Side-chain substitutions in a nanobody designed against an AraC family regulator

The target is an AraC family transcriptional regulator from Alteromonas sp. KUL49.

Target sequence, possibly a single domain: MGVTTILEKPVSDQILVSRLKHLLDVNHYSKMLEAARCNMNAKTPVKSYLNIPDFNNEKDLNFYLKFIAVLEKNYKDETFNRAQAADQMLISVRQLNRRLSDLFEYNFTEFLSRFRIDKAVKALEKGGAIMDLSLDVGFGTPTYFSTTFKRVTGLPPKKFQEAFFGSQSSQKKA

Starting nanobody, numbered sequentially along the chain: QVQLVESGGGLVQVGGSLRLSCVVSGSVSRLYNIGWYRQAPGKRREMVADIFFFGFNVYAGSVKGRFTISRDNAKKTSYLQMNNVKPEDTGVYYCRLRGKGDYWGQGTQVTVSS

Here is the predicted structure of the unmutated complex.
Amino acid sequence: MGVTTILEKPVSDQILVSRLKHLLDVNHYSKMLEAARCNMNAKTPVKSYLNIPDFNNEKDLNFYLKFIAVLEKNYKDETFNRAQAADQMLISVRQLNRRLSDLFEYNFTEFLSRFRIDKAVKALEKGGAIMDLSLDVGFGTPTYFSTTFKRVTGLPPKKFQEAFFGSQSSQKKA
Amino acid sequence: QVQLVESGGGLVQVGGSLRLSCVVSGSVSRLYNIGWYRQAPGKRREMVADIFFFGFNVYAGSVKGRFTISRDNAKKTSYLQMNNVKPEDTGVYYCRLRGKGDYWGQGTQVTVSS
């Protein structure tokens, strides 16, 4: 019973093209899953290497991976909401709320906000411009983005960029 | 409640290595930001490294390539591996947990001798 149950039907050319457009995000989590399975046979714990949360059972892990995949697909859409997430998870809104409450400290809105901020931080690391970032990661207004960014990261976006990425040479290379 | 305890600080020679640990106790989410900050004498506390909720690491430019942050969720512990240390790395190192609350450790002193 692997994680391959997500893909139950043959892949058409149109589906393949669509998946290639999102491949980095989905492929990233597929590679994390493969590394997790391989490293279970290695001495290094997969959780430490990939920063995957420690779940009590496979059902909770599968819920997490599916939920992250739904967020990866939708986070840029500022209108994305709890009902749409539940629909894509193939569960009721009530079940989604219960699972999030049981597994995480955050409700859906806060979880999504923190996911978007993580994406914004990654974009800043790659040299992305702050001016367009709020829209690029799915926040509705620059003000809400800046407030949420400071709350999550501890610094306003400009100061965060200076503190971690604003040295003379770091913006050009890793 | 939630408590953070740093360890592993001390004297280290320029170019050497040191590993800091931060043990988190109490009721803590499995998904949390944990980071390391430092404060040199007479300076503001600055961010050094952070692990974000979804597993990626961020480093200050001054330590990138030399320091490595990691997290073991089962042990509720964060590590800061400090390699090729420089005199400017001297200071008190604090771990910080950002979740529903905002928690700091008491700090551990790192002194880089030439």

Every structure and binding outcome described here comes from computation rather than experiment.

The first mutant carries K100N in CDR3. Binder Lys100 lies against target Glu105 and hydrogen-bonds to its backbone. The substitution is predicted to impair binding severely, and the starting design remains the incumbent. No reliable pose emerges, so it is only a guess that asparagine is too short here.

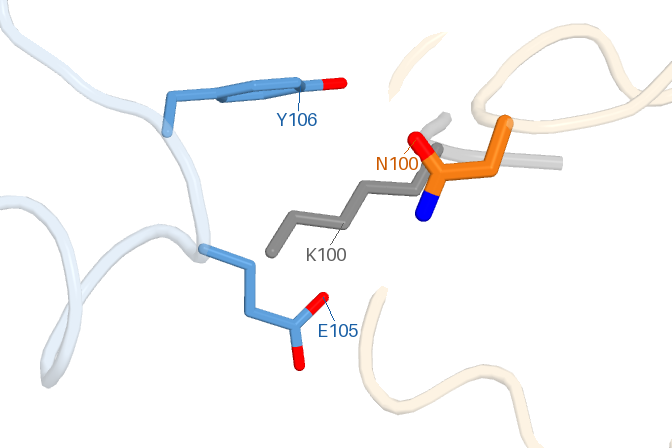
K100N beside target Glu105 and Tyr106, with the old side chain gray, the new one orange and target residues blue. The close-ups each come from a single predicted structure, whose polar contacts are dashed; the text follows the consensus of the predictions, so the two can differ.

F53M/F56A alters CDR2, where Phe53 touches target Tyr106, Arg114 and Asp118, and Phe56 covers target Asp118, Val121 and Lys122. Computed binding goes up, and this mutant becomes the incumbent. Both new residues keep their predecessors' packing partners, while the backbones of Met53 and Ala56 bond to target Asn51 and Asp118, respectively. Neither ring appears necessary, though the credit cannot be divided.

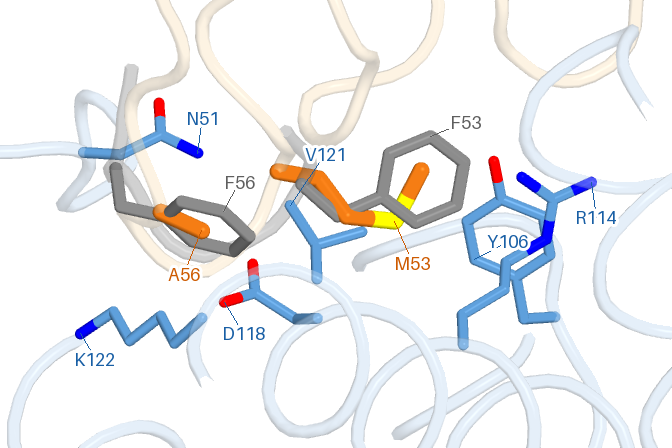
F53M/F56A with target Tyr106, Arg114, Asp118 and Val121.

F52L replaces a CDR2 ring that rests on target Val121, Thr153 and Phe160. The change is computed to be favorable and is carried forward. Leu52 contacts target Asp118 and Val121, nearby backbone hydrogen bonds rearrange, and binder Leu31 gains target Tyr64. A smaller hydrophobic residue may let the loops settle differently.

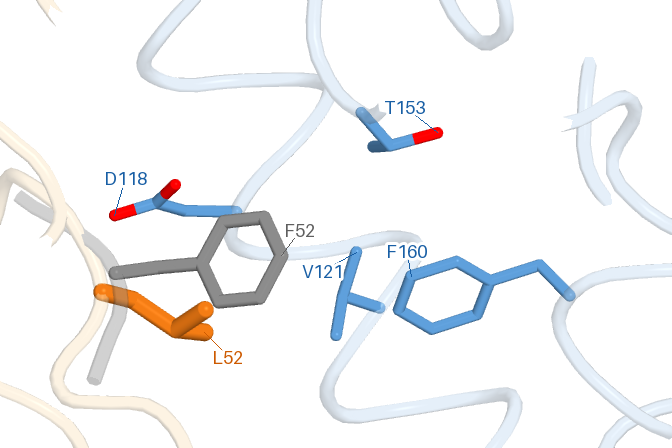
F52L with target Asp118, Val121, Thr153 and Phe160.

S29G/D50L/F54I/G55L spans CDR1 and CDR2. Ser29 grazes target Glu105, Asp50 meets target Phe164, and the Gly55 backbone bonds to target Asn51. Phe54 sits in a pocket of target Ile68, Phe111, Arg114, Phe115 and Asp118. Computed binding goes down sharply, with no dependable pose. Isoleucine may fill that pocket poorly, but any of the substitutions could be responsible.

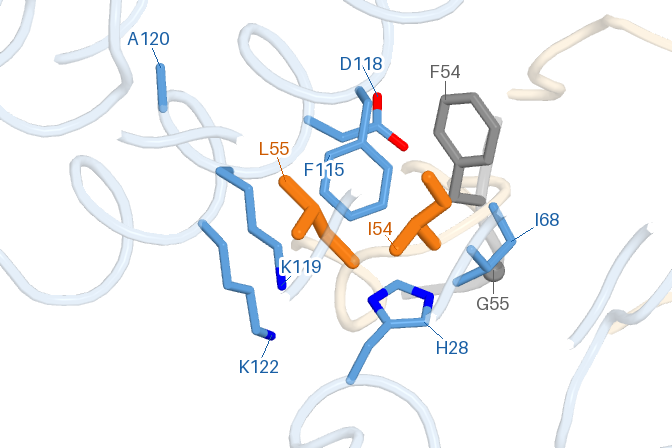
F54I/G55L overlaid on the incumbent's pose, near target Ile68, Phe115 and Asp118.

F54M/V58R/R98L/K100V changes the same pocket residue along with Val58, which touches target Val121, Lys122, Glu125, Phe164 and Phe165. In CDR3, Arg98 and Lys100 bond to the target backbone at Val152 and Glu105. The combination is computed to be strongly unfavorable and cannot be placed with confidence. Putting a charge into a largely hydrophobic patch is one of several plausible costs.

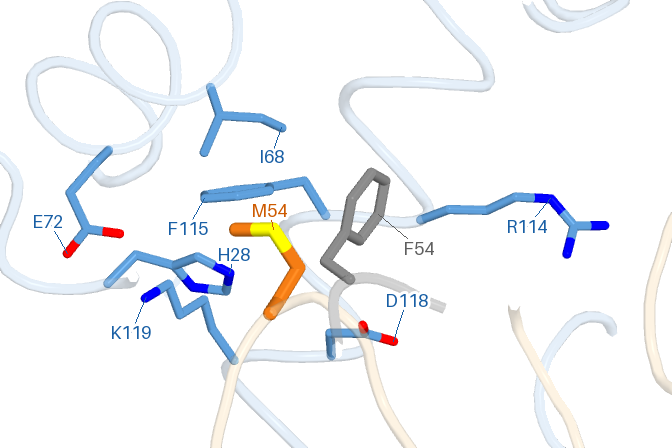
F54M overlaid on the incumbent's pose, near target Ile68, Arg114 and Phe115.

I51R/F54Y/G55R/Y59G stays within CDR2. Besides Phe54 in its pocket, it replaces Ile51 and Gly55, both touching target Asn51, and Tyr59, whose backbone bonds to target Glu125. It is predicted to impair binding greatly. Without a trustworthy pose, a buried tyrosine hydroxyl and the bulky arginines remain only suspects.

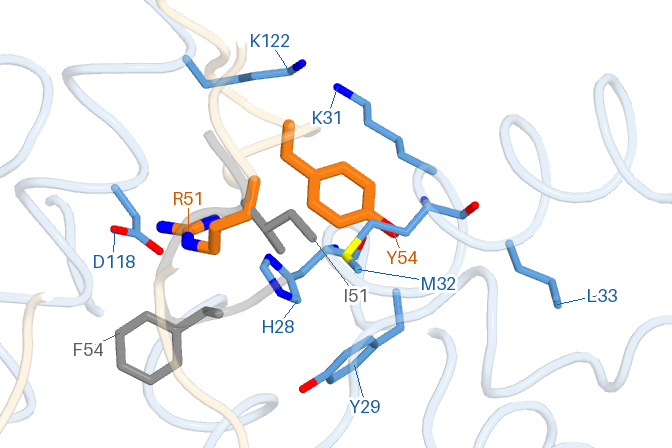
F54Y/I51R overlaid on the incumbent's pose, near target His28, Tyr29 and Asp118.

In N33D/L52F/G55Y/N57I, CDR1 Asn33 starts out brushing target Asp118, and Leu52 rests on target Asp118 and Val121. Binder Gly55 and Asn57 bond to target Asn51, the latter also to Lys122. The mutant is predicted to improve binding and becomes the incumbent.

In the shifted pose, the restored Phe52 covers target Val121, Thr153 and Phe160. Tyr55 reaches target Tyr49, Leu50, Glu72, Phe115 and Lys119 and hydrogen-bonds to Glu72, a setting suited to a ring with a polar tip. Binder Asp33 and Ile57 make little or no contact. Tyr55 is thus a likely contributor, although no mutant isolates it.

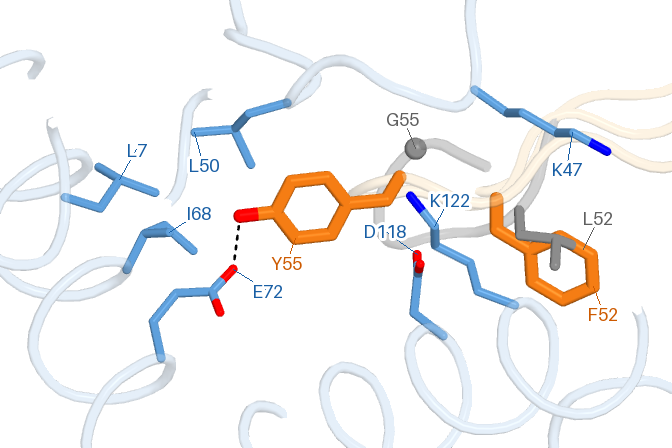
G55Y/L52F near target Leu50, Glu72 and Asp118, with the old binder laid onto the new pose.

D33F replaces a CDR1 residue that only skims target Arg114 and Val152. Computed binding goes down steeply, and no convincing pose remains. The light contacts do not explain so large a loss; perhaps there is no room for a ring.

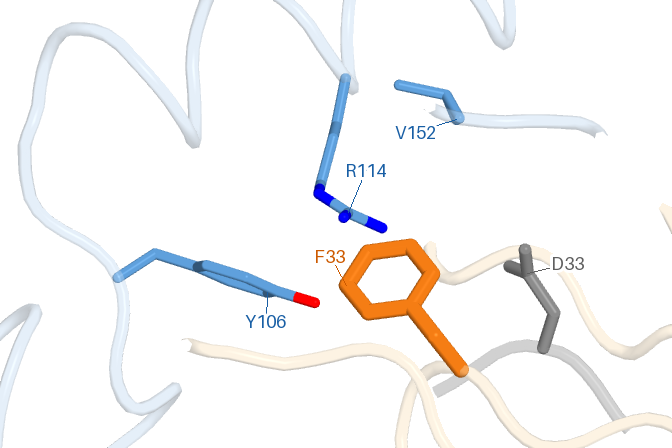
D33F with target Tyr106, Arg114 and Val152.

L31N/F54S changes both the pocket residue Phe54 and CDR1 Leu31, which nestles among target Pro53, Tyr64, Phe104 and Phe111. The pair is computed to be highly unfavorable, and its placement is uncertain. Small polar side chains probably cannot replace the hydrophobic surface buried at these sites.

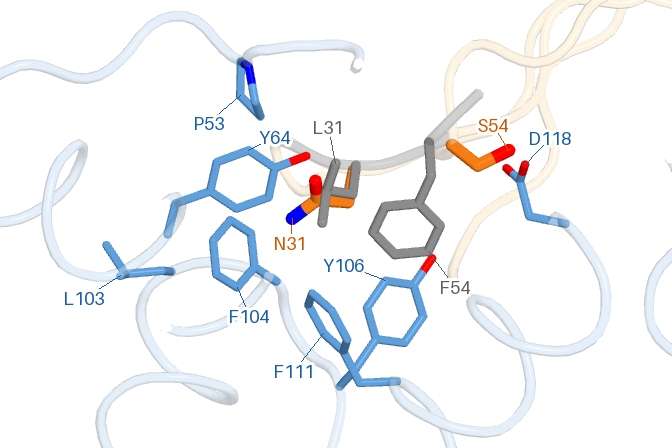
L31N/F54S overlaid on the incumbent's pose, near target Tyr64, Phe104, Phe111 and Asp118.

L31V/I57Y shortens Leu31 in that aromatic cluster and replaces CDR2 Ile57, which has no lasting target contact. Computed binding goes down by a wide margin. Val31 retains much of the cluster but misses target Tyr64 and loses a backbone bond to target Tyr106, while Tyr57 merely grazes target Glu125. Valine's shorter reach may matter, though the effects are not separated.

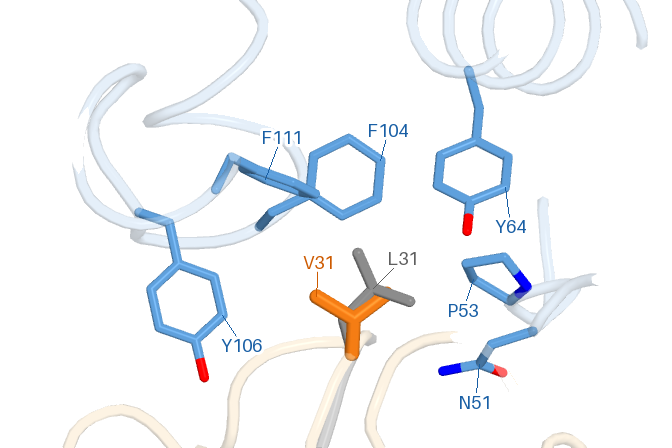
L31V with target Pro53, Tyr64, Phe104 and Phe111.

L31I alone exchanges the same buried leucine for its isomer. This is predicted to impair binding. The pose moves and Ile31 makes no persistent contact, although binder Tyr32 picks up target Tyr106. Isoleucine, like valine, branches next to the backbone, which suggests that the site selects for shape as well as hydrophobicity.

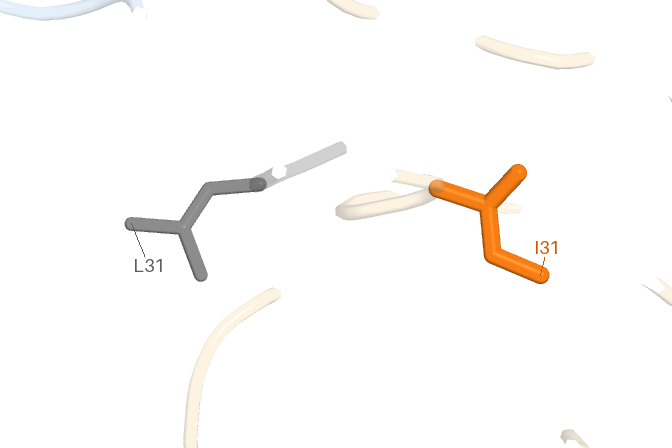
L31I with the old binder laid onto the new pose and no target residue close enough to draw.

F54M/Y55D/Y59L/R98Q replaces the neighboring rings Phe54 and Tyr55, which share target Phe115. Binder Tyr59 lightly touches target Phe164, and Arg98 skims target Val152 and Thr153. The set is computed to be very unfavorable. In an altered pose, Met54 lacks target Phe111 and Arg114, Asp55 loses the tyrosine's packing partners, and the salt bridge from binder Lys64 to target Glu125 breaks. Lost aromatic packing is a probable cause.

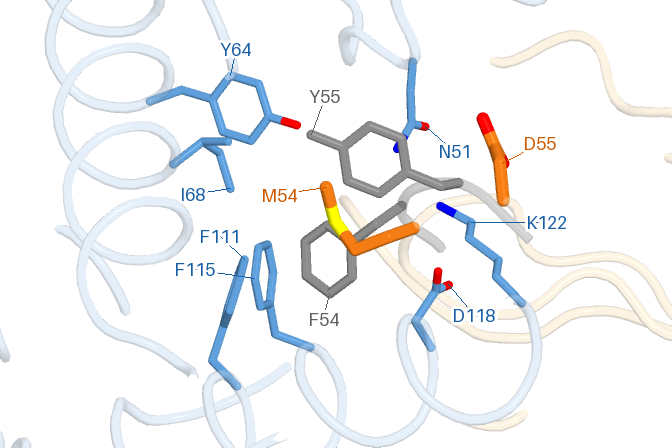
F54M/Y55D with target Asn51, Ile68, Phe115 and Asp118.

S29T/I57E changes Ser29, now hydrogen-bonded to the backbone of target Phe104, and the uninvolved Ile57. It is predicted to impair binding severely. Thr29 leans on target Glu105 instead, Glu57 brushes target Glu125, and CDR2 loses backbone bonds to target Asn51. Either disturbed hydrogen bonding or repulsion between the glutamates could contribute.

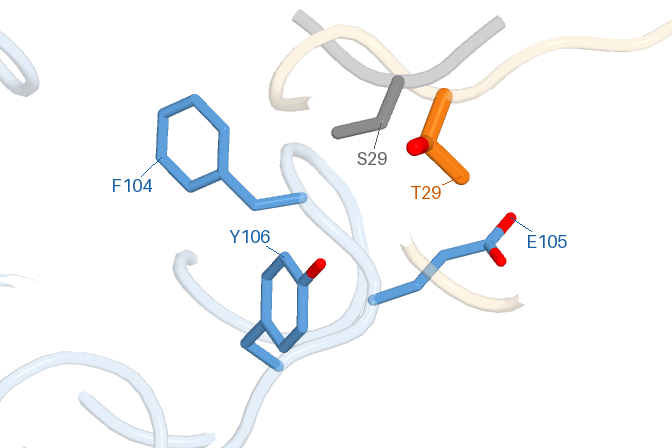
S29T with target Phe104, Glu105 and Tyr106.

R30I/I57N again varies Ile57, together with CDR1 Arg30, which lies across target Pro53, Phe55 and Phe104 and bonds to the backbone of Leu103. Computed binding goes down. Ile30 preserves the packing but cannot donate that hydrogen bond, a plausible source of the loss. Asn57 scarcely reaches target Glu125.

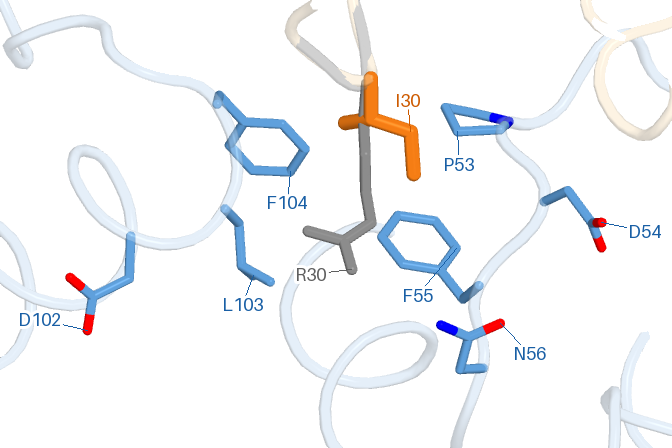
R30I with target Pro53, Phe55, Leu103 and Phe104.

R30S changes only that arginine, with its combination of packing and hydrogen bonding. The substitution is computed to be unfavorable. The binder shifts, Ser30 touches only target Pro53, and Ser29 loses its bond to target Phe104. The position seems to need length as well as a polar end.

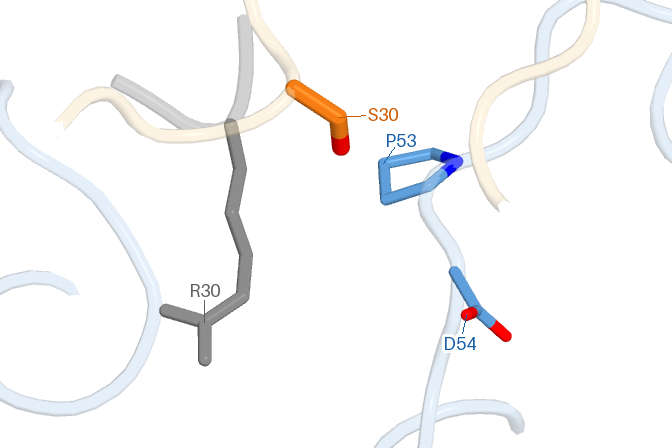
R30S near target Pro53 and Asp54, with the old binder laid onto the new pose.

V28I enlarges a CDR1 residue that has no stable contact with the target. Computed binding is essentially unchanged, and the incumbent is kept. Ile28 also stays clear of the target, which probably accounts for the tolerance.

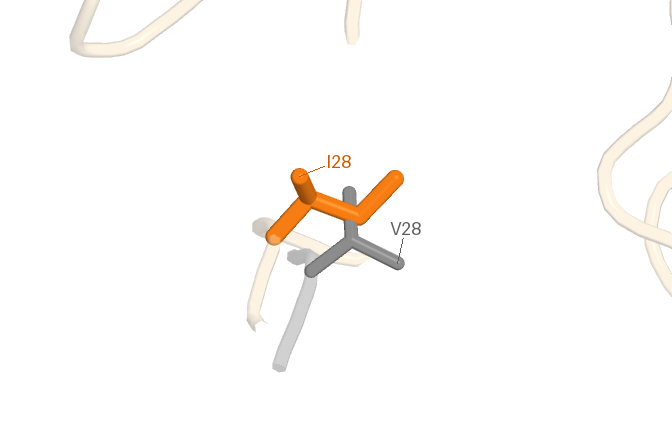
V28I, with no target residue close enough to draw.

F52T removes the CDR2 ring from target Val121, Thr153 and Phe160. It is predicted to impair binding greatly. Thr52 hydrogen-bonds to target Asp118, but the pose changes and binder Leu31 loses target Pro53 and Tyr64. Since leucine served well in an earlier background, the likely requirement is hydrophobic bulk rather than a ring.

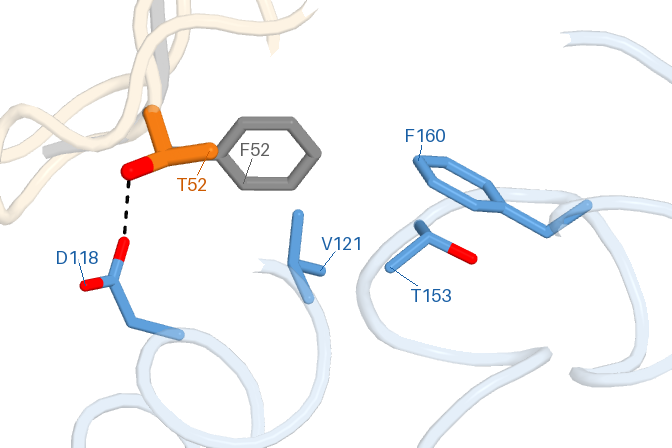
F52T with target Asp118, Val121, Thr153 and Phe160.

The best design is therefore N33D/F53M/G55Y/F56A/N57I relative to the start, with Phe52 restored. It has a confidently modelled interface and is predicted to bind far better than the starting nanobody.

Final sequence: QVQLVESGGGLVQVGGSLRLSCVVSGSVSRLYDIGWYRQAPGKRREMVADIFMFYAIVYAGSVKGRFTISRDNAKKTSYLQMNNVKPEDTGVYYCRLRGKGDYWGQGTQVTVSS

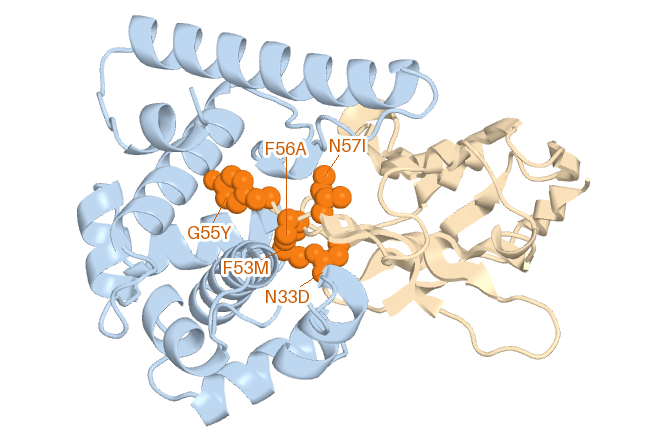
The final complex, with the target pale blue, the binder pale orange and side chains that differ from the start as orange spheres.

Against this target, the predictions favor an interface carried by CDR1 and CDR2. In CDR1 they favor Leu31 in the target's aromatic cluster, supported by Ser29 and Arg30 bonding to the target backbone. In CDR2 they favor a sizable hydrophobic residue at 52, phenylalanine at 54 and a tyrosine at 55 that can reach target Glu72, although the evidence for 54 and 55 comes from combined substitutions. Binder positions 53 and 56 need no rings, and Lys100 in CDR3 is best retained beside target Glu105. The predictions disfavor beta-branched residues at 31, a bulky ring at 33, and small polar residues at the hydrophobic anchors.